# Residue replacements in a minibinder against OmpH

The target is OmpH from Robbsia andropogonis.

Target sequence: MLSGLVAGSVLLAWCAPAARADEHIAVVKSDQILKESVPAKALSSQIDEMFRKRGADLQSRVNKFQSDASNFDKTSASLSADERAARQARLQTVNMALQRDRQYFADDLTQCQNQAYQAVLAIANKAIEQVAKQGNYDLIVEEGVYFNPRIDITDKVLAALASQPVPPLPDICKRSSK

Starting binder sequence: MSKKFSLKDLEKLMDKMTPAELMAAIFQAQSILEQDKNGGKMSPEDKKEIEEYLKLFKKFLEEFQKAFS

A model of the two together, with the target as the first chain:
Amino acid sequence: MLSGLVAGSVLLAWCAPAARADEHIAVVKSDQILKESVPAKALSSQIDEMFRKRGADLQSRVNKFQSDASNFDKTSASLSADERAARQARLQTVNMALQRDRQYFADDLTQCQNQAYQAVLAIANKAIEQVAKQGNYDLIVEEGVYFNPRIDITDKVLAALASQPVPPLPDICKRSSK
Amino acid sequence: MSKKFSLKDLEKLMDKMTPAELMAAIFQAQSILEQDKNGGKMSPEDKKEIEEYLKLFKKFLEEFQKAFS
């Protein structure tokens, strides 16, 4: 093979360019994209608003339960045994539901944030590929210990993401405890 | 636990929390304290620490609410 192409050394001399191909490498700051991109900020704001409303409702229900429990403690001696048992059972049912709903609030928020993170990651990976192809990059790497800022494409990726539709909230973010 | 979590360390974490995350922390602290009342084995020192965290979380949440009122 190689000796059969020895005449190619003369052809290479006048067929130039025998230029070396240099790898075009870029760096991306994935953490910055996932926290500071337009879609990341938009989803984070929507998540905060949804759970703020749900949390305020839950706290209002906790406050009402505490008031109802206090009133029962003050008036229970004047109730019949049947009325006292019925009110105590309703208070226990409400309290159990509130304890469950507080746990669901924390769990749902965590799952919602994780799924929103994955949604942003998916569109970020597509935007990185588009920027890389447009810039003729051969390899994109995560931020390391050191890199020259001129090979950092993070701002270009952020700009590309700013013009794209925000992904929908994951379904878990919209679920009610009811 | 090899390291005690300081109040200053907690304040730094809360600066990065959203109102929803603060509400989640409040609800978790309330649930822990209520479970302790129902037969928990929490030391008095750990209970006092959680109660202090609960007060601090509520104070930070109130400051968020005042800033956006």
């Amino acid at each position: 093979m190689l000796s059969g192409l020895v005449a190619g050394s003369v052809l290479l001399a006048w067929c130039a360019p025998a230029a070396r191909a240099d790898e075009h490498i870029a760096v991306v700051k994935s953490d910055q994209i996932l926290k500071e991109s337009v879609p990341a900020k938009a989803l984070s704001s929507q998540i905060d608003e949804m759970f703020r409303k749900r949390g305020a409702d839950l706290q209002s229900r906790v406050n009402k339960f505490q008031s109802d429990a206090s009133n029962f403690d003050k008036t229970s001696a004047s109730l019949s045994a049947d009325e006292r048992a019925a009110r105590q059972a309703r208070l226990q049912t409400v309290n159990m539901a509130l304890q469950r709903d507080r746990q669901y609030f924390a769990d749902d928020l965590t799952q919602c944030q994780n799924q929103a993170y994955q949604a942003v990651l998916a569109i970020a990976n597509k935007a990185i590929e588009q920027v890389a192809k447009q810039g003729n990059y051969d390899l994109i790497v995560e931020e390391g210990v050191y890199f020259n800022p001129r090979i950092d494409i993070t701002d270009k990726v952020l700009a590309a993401l700013a013009s794209q539709p925000v992904p929908p909230l994951p379904d878990i973010c919209k679920r009610s405890s009811k | 636990m090899s390291k005690k979590f300081s109040l200053k360390d907690l304040e730094k974490l809360m600066d990065k929390m959203t109102p929803a995350e603060l509400m989640a922390a409040i609800f978790q602290a309330q649930s822990i304290l209520e479970q302790d009342k129902n037969g928990g084995k929490m030391s008095p020192e750990d209970k006092k620490e959680i109660e202090e965290y609960l007060k601090l979380f509520k104070k930070f949440l109130e400051e968020f609410q005042k800033a956006f009122s």

Every structure and binding outcome described here is a computational prediction, not a measurement.

## Ala24 to Gln

Ala24, in the binder's second helix, rests against target Phe105 and Ala106. With Gln in its place, predicted affinity decreases sharply. The mutant has no reliably modelled binding position, probably because a longer, polar side chain cannot fit where a methyl group meets a nonpolar surface. The starting design remains the parent sequence, the best so far and the basis for the next mutant.

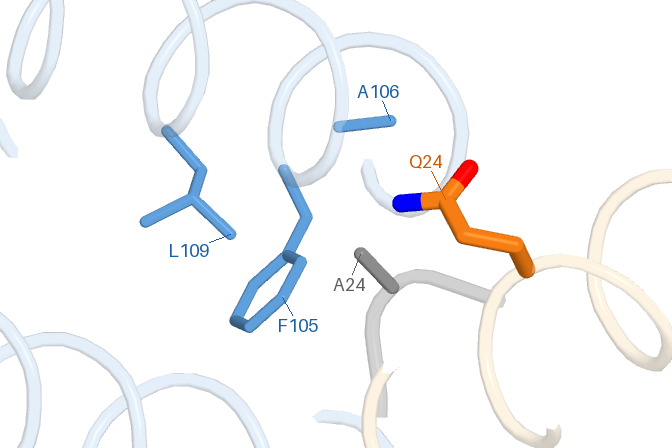
Ala24 to Gln near target Phe105, Ala106 and Leu109, with the old side chain gray, the new one orange and target residues blue. Only one of the repeated predictions is pictured each time, with dashes for its possible hydrogen bonds; the description keeps to bonds found in a majority of the models.

## Phe27 to Asp, Gln30 to Leu and Ser31 to Gln

Binder Phe27 lies across target Gly55, Leu58, Gln59, Arg102 and Phe105. Gln30 hydrogen-bonds to target Arg102, which Ser31 only grazes. The three replacements bring a large decrease in predicted affinity and leave no credible complex. Exchanging a well-packed ring for a short, charged group is a likely cause, although Leu30 also cannot keep the side-chain hydrogen bond.

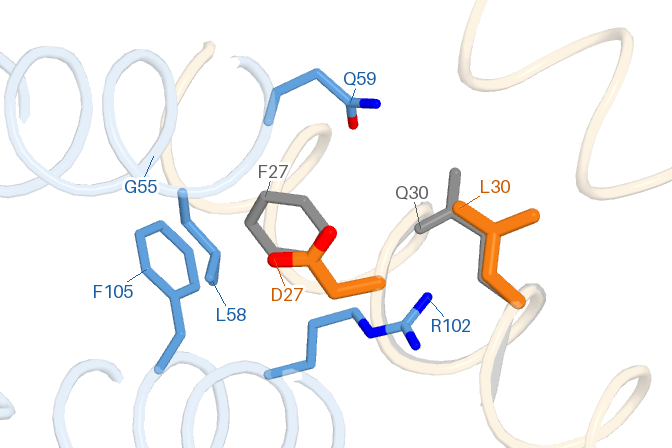
Phe27 to Asp and Gln30 to Leu, with target Leu58, Arg102 and Phe105.

## Phe27 to Tyr, Gln30 to Glu and Glu34 to Ile

Besides binder Phe27 and Gln30, this mutant alters Glu34, which hydrogen-bonds to target Gln99 and forms a salt bridge with Arg102. Predicted affinity decreases steeply, and the binder's placement becomes uncertain. The Tyr hydroxyl may crowd the site of the ring, and Ile cannot make the polar contacts of Glu34, but this mutant alone cannot separate the effects.

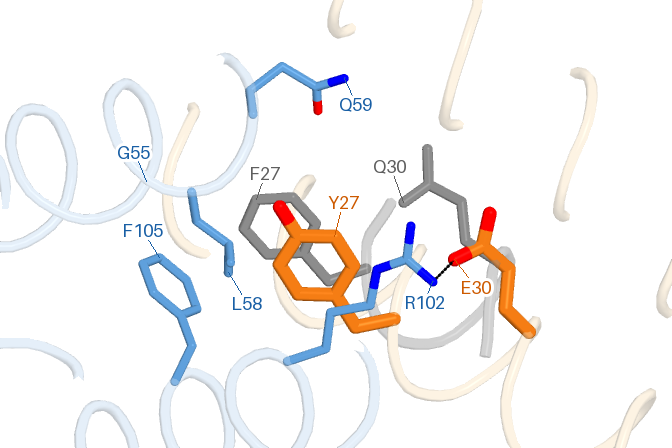
Phe27 to Tyr and Gln30 to Glu beside target Gln59, Arg102 and Phe105.

## Ala20 to Asp

Near the start of the second helix, binder Ala20 contacts target Asp48 and Phe51 and makes a backbone hydrogen bond to Asp48. Asp here decreases predicted affinity greatly. No dependable complex is obtained, plausibly because the larger side chain brings a negative charge up against the target's own carboxylate and an aromatic ring.

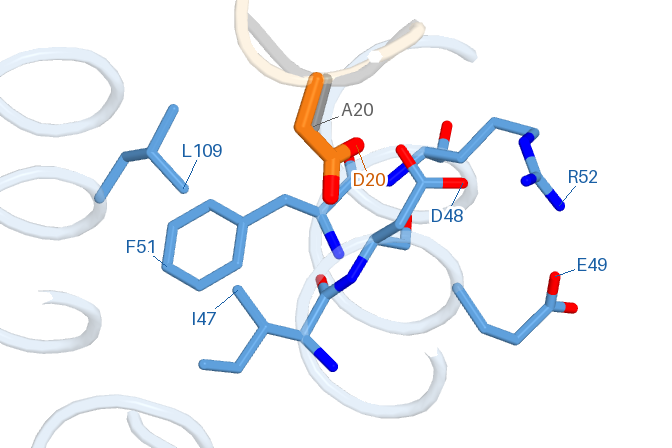
Ala20 to Asp among target Asp48, Phe51, Arg52 and Leu109.

## Gln28 to Glu and Ile50 to Ala

Binder Gln28 touches target Ala106, while Ile50, in the third helix, has no lasting contact with the target. The pair causes a large decrease in predicted affinity, with no settled binding mode. Glu28 may place an unpaired charge against a nonpolar residue, or Ala50 may weaken the binder's own helical packing.

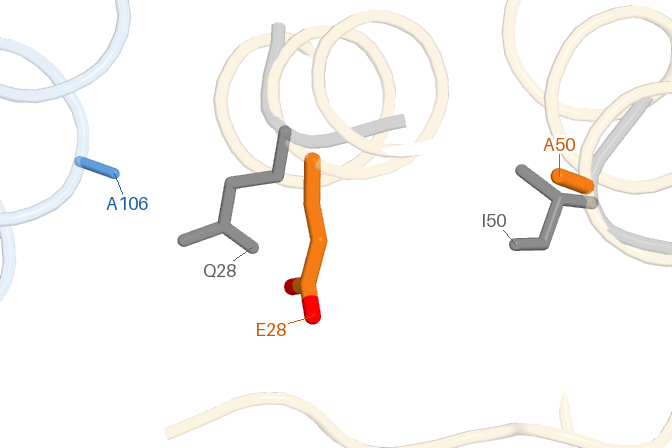
Gln28 to Glu and Ile50 to Ala, shown with target Ala106.

## Pro19 to Glu and Ala24 to Arg

Binder Pro19 leans on target Asp48, and Ala24 on Phe105 and Ala106. For this mutant, predicted affinity decreases markedly. Its contacts cannot be assigned, but Arg24 probably overfills the space that did not accommodate Gln, and Glu19 may be repelled by target Asp48.

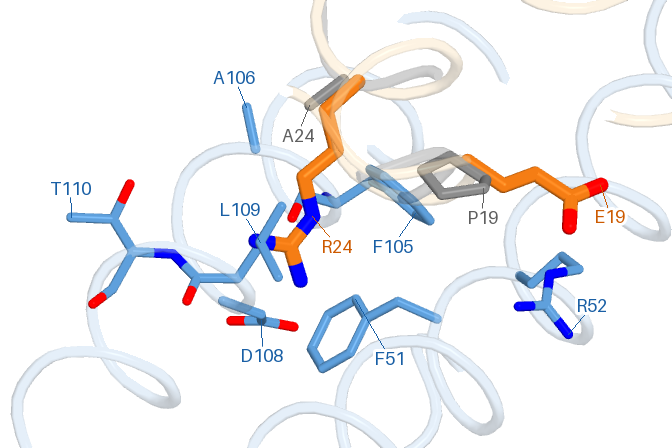
Ala24 to Arg and Pro19 to Glu, with target Arg52, Phe105, Ala106 and Leu109.

## Pro19 to Tyr, Met23 to Thr and Phe27 to Trp

Binder Met23 stretches over target Arg52, Gly55, Ala56 and Phe105, between the patches covered by Pro19 and Phe27. Replacing all three decreases predicted affinity substantially, and no convincing complex forms. Thr may be too short to cover the surface under Met23, and Trp too wide for the site of Phe27. The part played by Tyr19 is unknown.

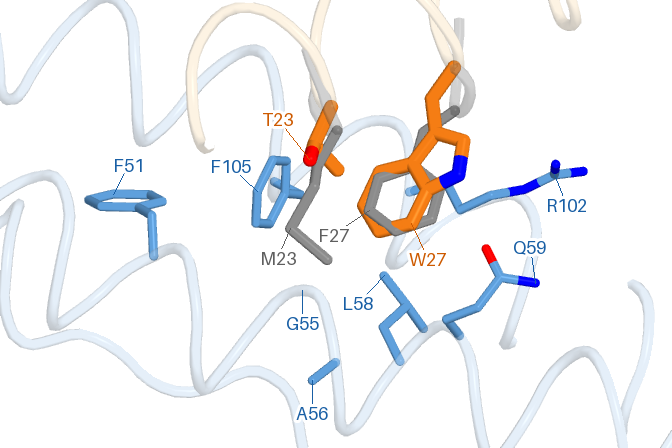
Phe27 to Trp and Met23 to Thr against target Gly55, Leu58, Arg102 and Phe105.

## Pro19 to Thr, Phe27 to His and Ser31 to Pro

These binder positions span the second helix, from Pro19 on target Asp48, through the packed Phe27 ring, to Ser31 at the edge of Arg102. The result is a steep decrease in predicted affinity, without a trustworthy pose. His is smaller and more polar than Phe, and a mid-helix proline breaks backbone hydrogen bonding, so either could be responsible.

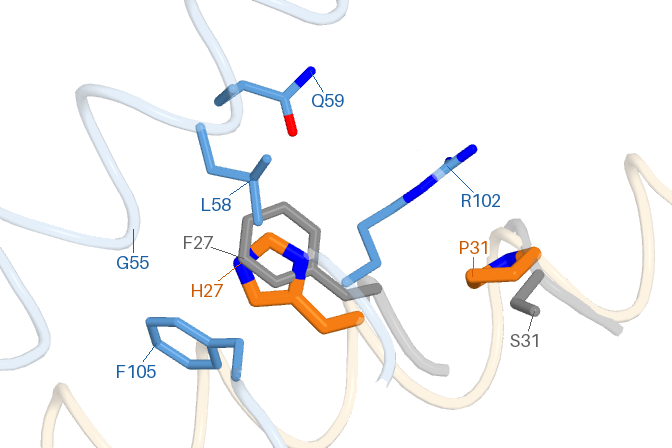
Phe27 to His and Ser31 to Pro near target Leu58, Arg102 and Phe105.

## Ala20 to His and Met23 to Tyr

Binder Ala20 and Met23, a helical turn apart, together cover the target from Asp48 to Ala56. Predicted affinity decreases sharply when both become rings. The model finds no firm placement, suggesting that the added bulk holds the helices apart.

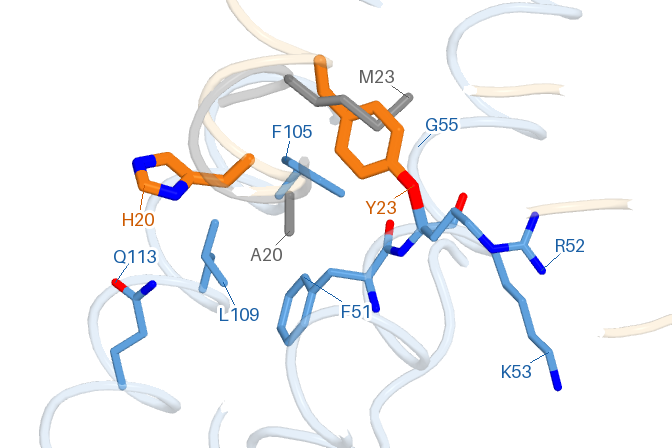
Met23 to Tyr and Ala20 to His beside target Phe51, Arg52, Gly55 and Phe105.

## Met23 to Leu, Ser31 to Lys and Glu34 to Lys

Binder Met23 contacts the region around target Gly55, while Ser31 borders Arg102 and Glu34 pairs with it. This combination decreases predicted affinity greatly and yields no reliable complex. The lysines probably repel target Arg102, so the mutant says little about Leu23 by itself.

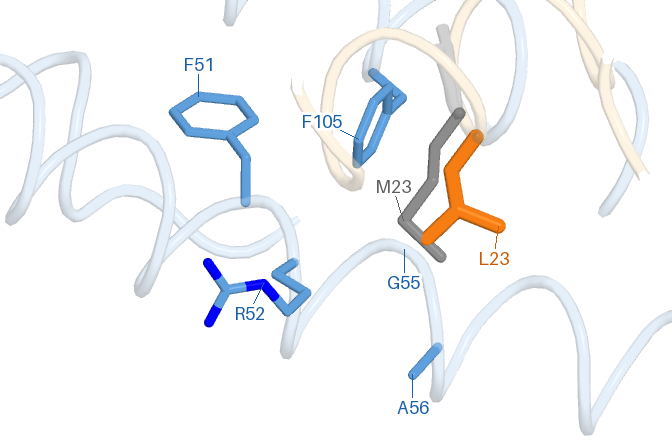
Met23 to Leu with target Arg52, Gly55, Ala56 and Phe105.

## Gln28 to Tyr and Gln30 to Asn

Binder Gln28 meets target Ala106, and Gln30 reaches Arg102. A large decrease in predicted affinity follows their replacement, and the binding mode is unresolved. Tyr may be too bulky beside Ala106, while Asn, one methylene shorter than Gln, may fall short of the arginine.

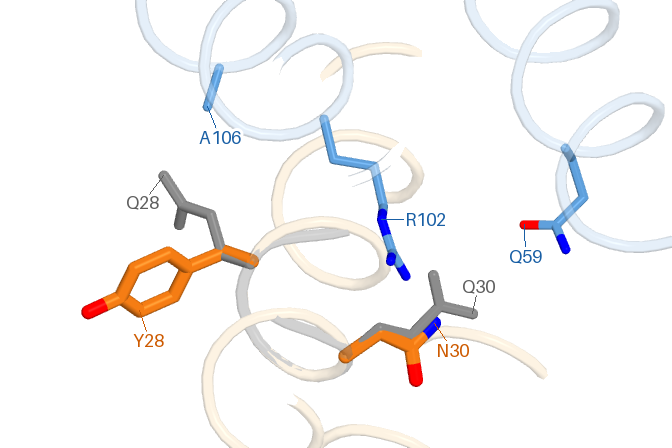
Gln28 to Tyr and Gln30 to Asn near target Gln59, Arg102 and Ala106.

## Gln30 to Glu

The neutral amide of binder Gln30 hydrogen-bonds to target Arg102. With Glu, predicted affinity increases greatly. Glu30 lies against Arg102 and forms a salt bridge with it, and binder Ser31 gains hydrogen bonds to target Gln99 and closer packing with Arg102. Keeping the side chain's length while adding a complementary charge probably anchors this end of the helix.

The earlier loss in a mutant containing Glu30 therefore points to its companions, Tyr27 or Ile34. The single mutant becomes the parent sequence.

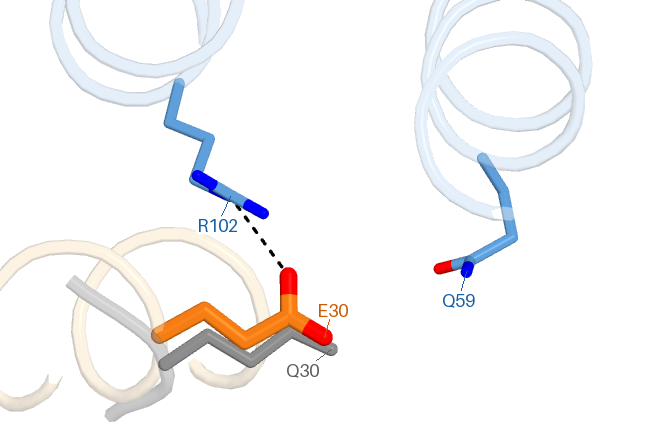
Gln30 to Glu with target Gln59 and Arg102.

## Met23 to Gln

In the new parent sequence, binder Met23 packs against target Arg52, Gly55 and Phe105. Predicted affinity decreases steeply with Gln, and the complex is no longer well defined. Because the side chains are of similar length, the likely problem is polarity: an amide is costly to bury where a thioether sat.

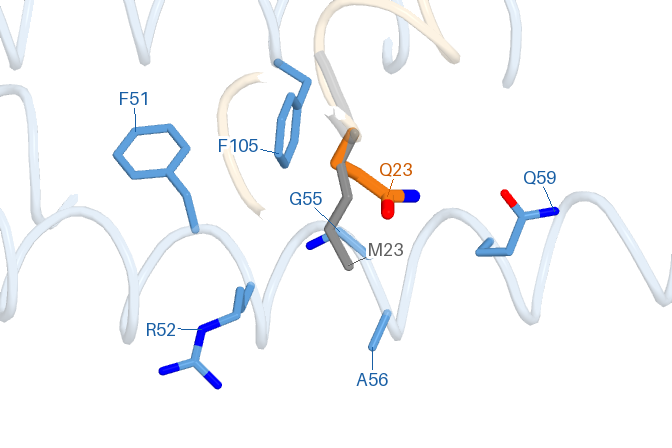
Met23 to Gln among target Phe51, Arg52, Gly55 and Phe105.

## Met23 to Arg, Ala24 to Leu and Glu34 to Ala

Binder Met23 and Ala24 both touch target Phe105, and Glu34 now hydrogen-bonds to Asn95 and rests on Gln99. The mutant shows a large decrease in predicted affinity and no consistent pose. Arg23 would bring a like charge near target Arg52, Leu24 adds bulk at a close contact, and Ala34 gives up a hydrogen bond. Any of these may contribute.

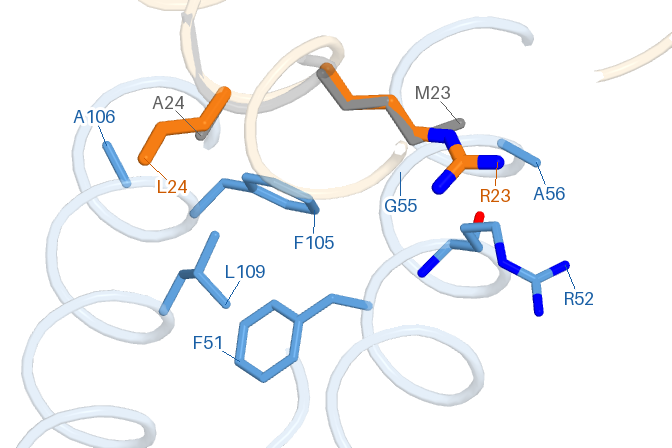
Met23 to Arg and Ala24 to Leu beside target Arg52, Phe105 and Ala106.

## Ala24 to Leu, Glu34 to Met and Gln35 to Arg

Binder Ala24 sits on target Phe105 and Ala106, Glu34 bonds to Asn95, and Gln35 brushes Gln99 and Gln103. Predicted affinity decreases strongly, leaving no credible binding position. Every enlargement of Ala24, polar or not, has accompanied a loss, which suggests a size limit, although the other replacements here may share the blame.

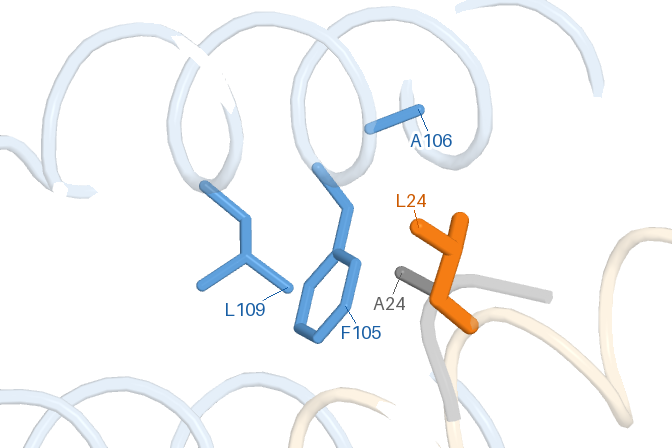
Ala24 to Leu against target Phe105, Ala106 and Leu109.

## Phe68 to Glu and Ser69 to Gln

Binder Phe68, at the end of the third helix, and the terminal Ser69 make no persistent contact with the target. Replacing them increases predicted affinity. Glu68 forms a salt bridge with target Arg52, while Gln69 stays off the interface. The new charge pair is the likelier explanation, though neither replacement is tested alone. Both enter the parent sequence.

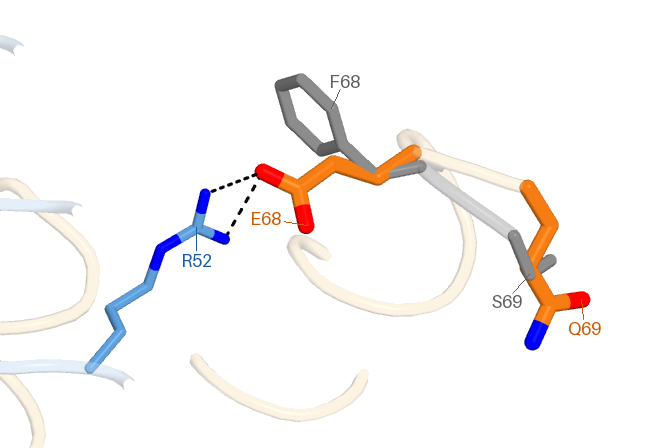
Phe68 to Glu and Ser69 to Gln, shown with target Arg52.

## Ala25 to Gly, Ser31 to Asn and Glu49 to Ser

Binder Ser31 now hydrogen-bonds to target Gln99 and Gln103 and packs against Arg102, whereas Ala25 and Glu49 have no stable target contacts. Predicted affinity increases for this mutant. Asn31 hydrogen-bonds to target Arg102 and the backbone of Gln99 and packs against both, giving up the bond to Gln103. Binder Phe27 also gains contact with target Gln59.

A short amide may bridge these polar groups better than a hydroxyl, but Gly25 and Ser49 could contribute in ways the contacts do not reveal. All three are carried forward.

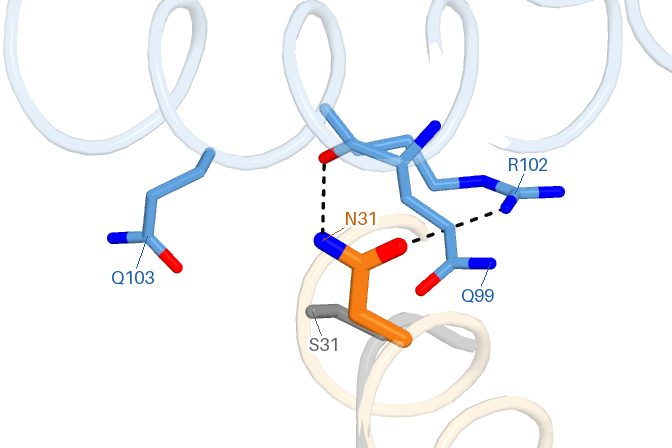
Ser31 to Asn with target Gln99, Arg102 and Gln103.

## Pro19 to Ile

Binder Pro19 rests on target Asp48 and Arg52 in the parent sequence. With Ile, predicted affinity is essentially unchanged. Ile19 keeps the contact with Arg52 and makes a backbone hydrogen bond to Asp48, which binder Thr18 now touches. The exchange of contacts appears to balance out, and Pro19 is retained.

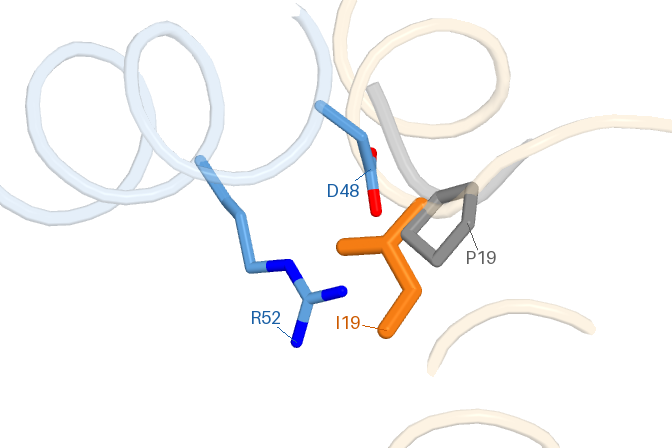
Pro19 to Ile beside target Asp48 and Arg52.

## The resulting design and the preferences of OmpH

The best design carries Ala25 to Gly, Gln30 to Glu, Ser31 to Asn, Glu49 to Ser, Phe68 to Glu and Ser69 to Gln. Its interface is modelled with confidence, and its predicted affinity is far above that of the starting design.

Final binder sequence: MSKKFSLKDLEKLMDKMTPAELMAGIFQAENILEQDKNGGKMSPEDKKSIEEYLKLFKKFLEEFQKAEQ

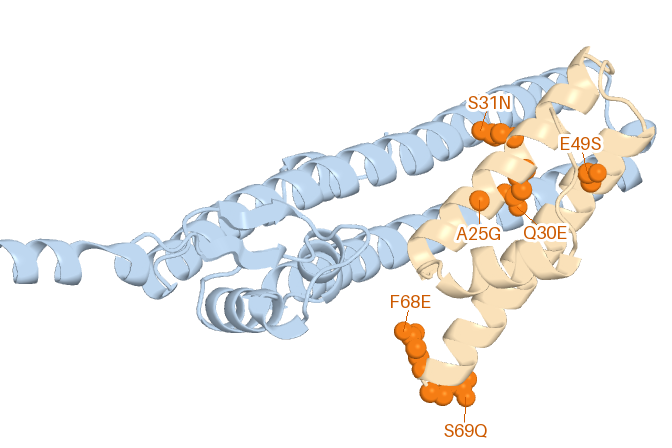
The final complex, with the target pale blue, the binder pale orange and side chains that differ from the start as orange spheres.

The predictions favor a binder helix with a close-fitting nonpolar center. Small alanines at binder positions 20 and 24 lie against target Phe51, Phe105, Ala106 and Leu109. Flexible, nonpolar Met23 and aromatic Phe27 cover the surface around target Gly55 and Phe105, although the evidence for Phe27 comes only from combined replacements. Position 19, at the edge, accepts Pro or Ile.

Around this center, the predictions favor acidic side chains facing the target's arginines, with binder Glu30 on Arg102 as the best-supported gain and Glu68 on Arg52. Binder Asn31 and Glu34 supply hydrogen bonds to target Gln99, Arg102 and Asn95. Binder Glu21, never varied, bonds to target Gln113, and Gln28 keeps its contact with Ala106.

The predictions disfavor bulk or charge at binder positions 20 and 24 and a polar side chain at 23. Less directly, they argue against changing the ring at 27, placing proline within the binding helix, or bringing positive charge near target Arg52 and Arg102.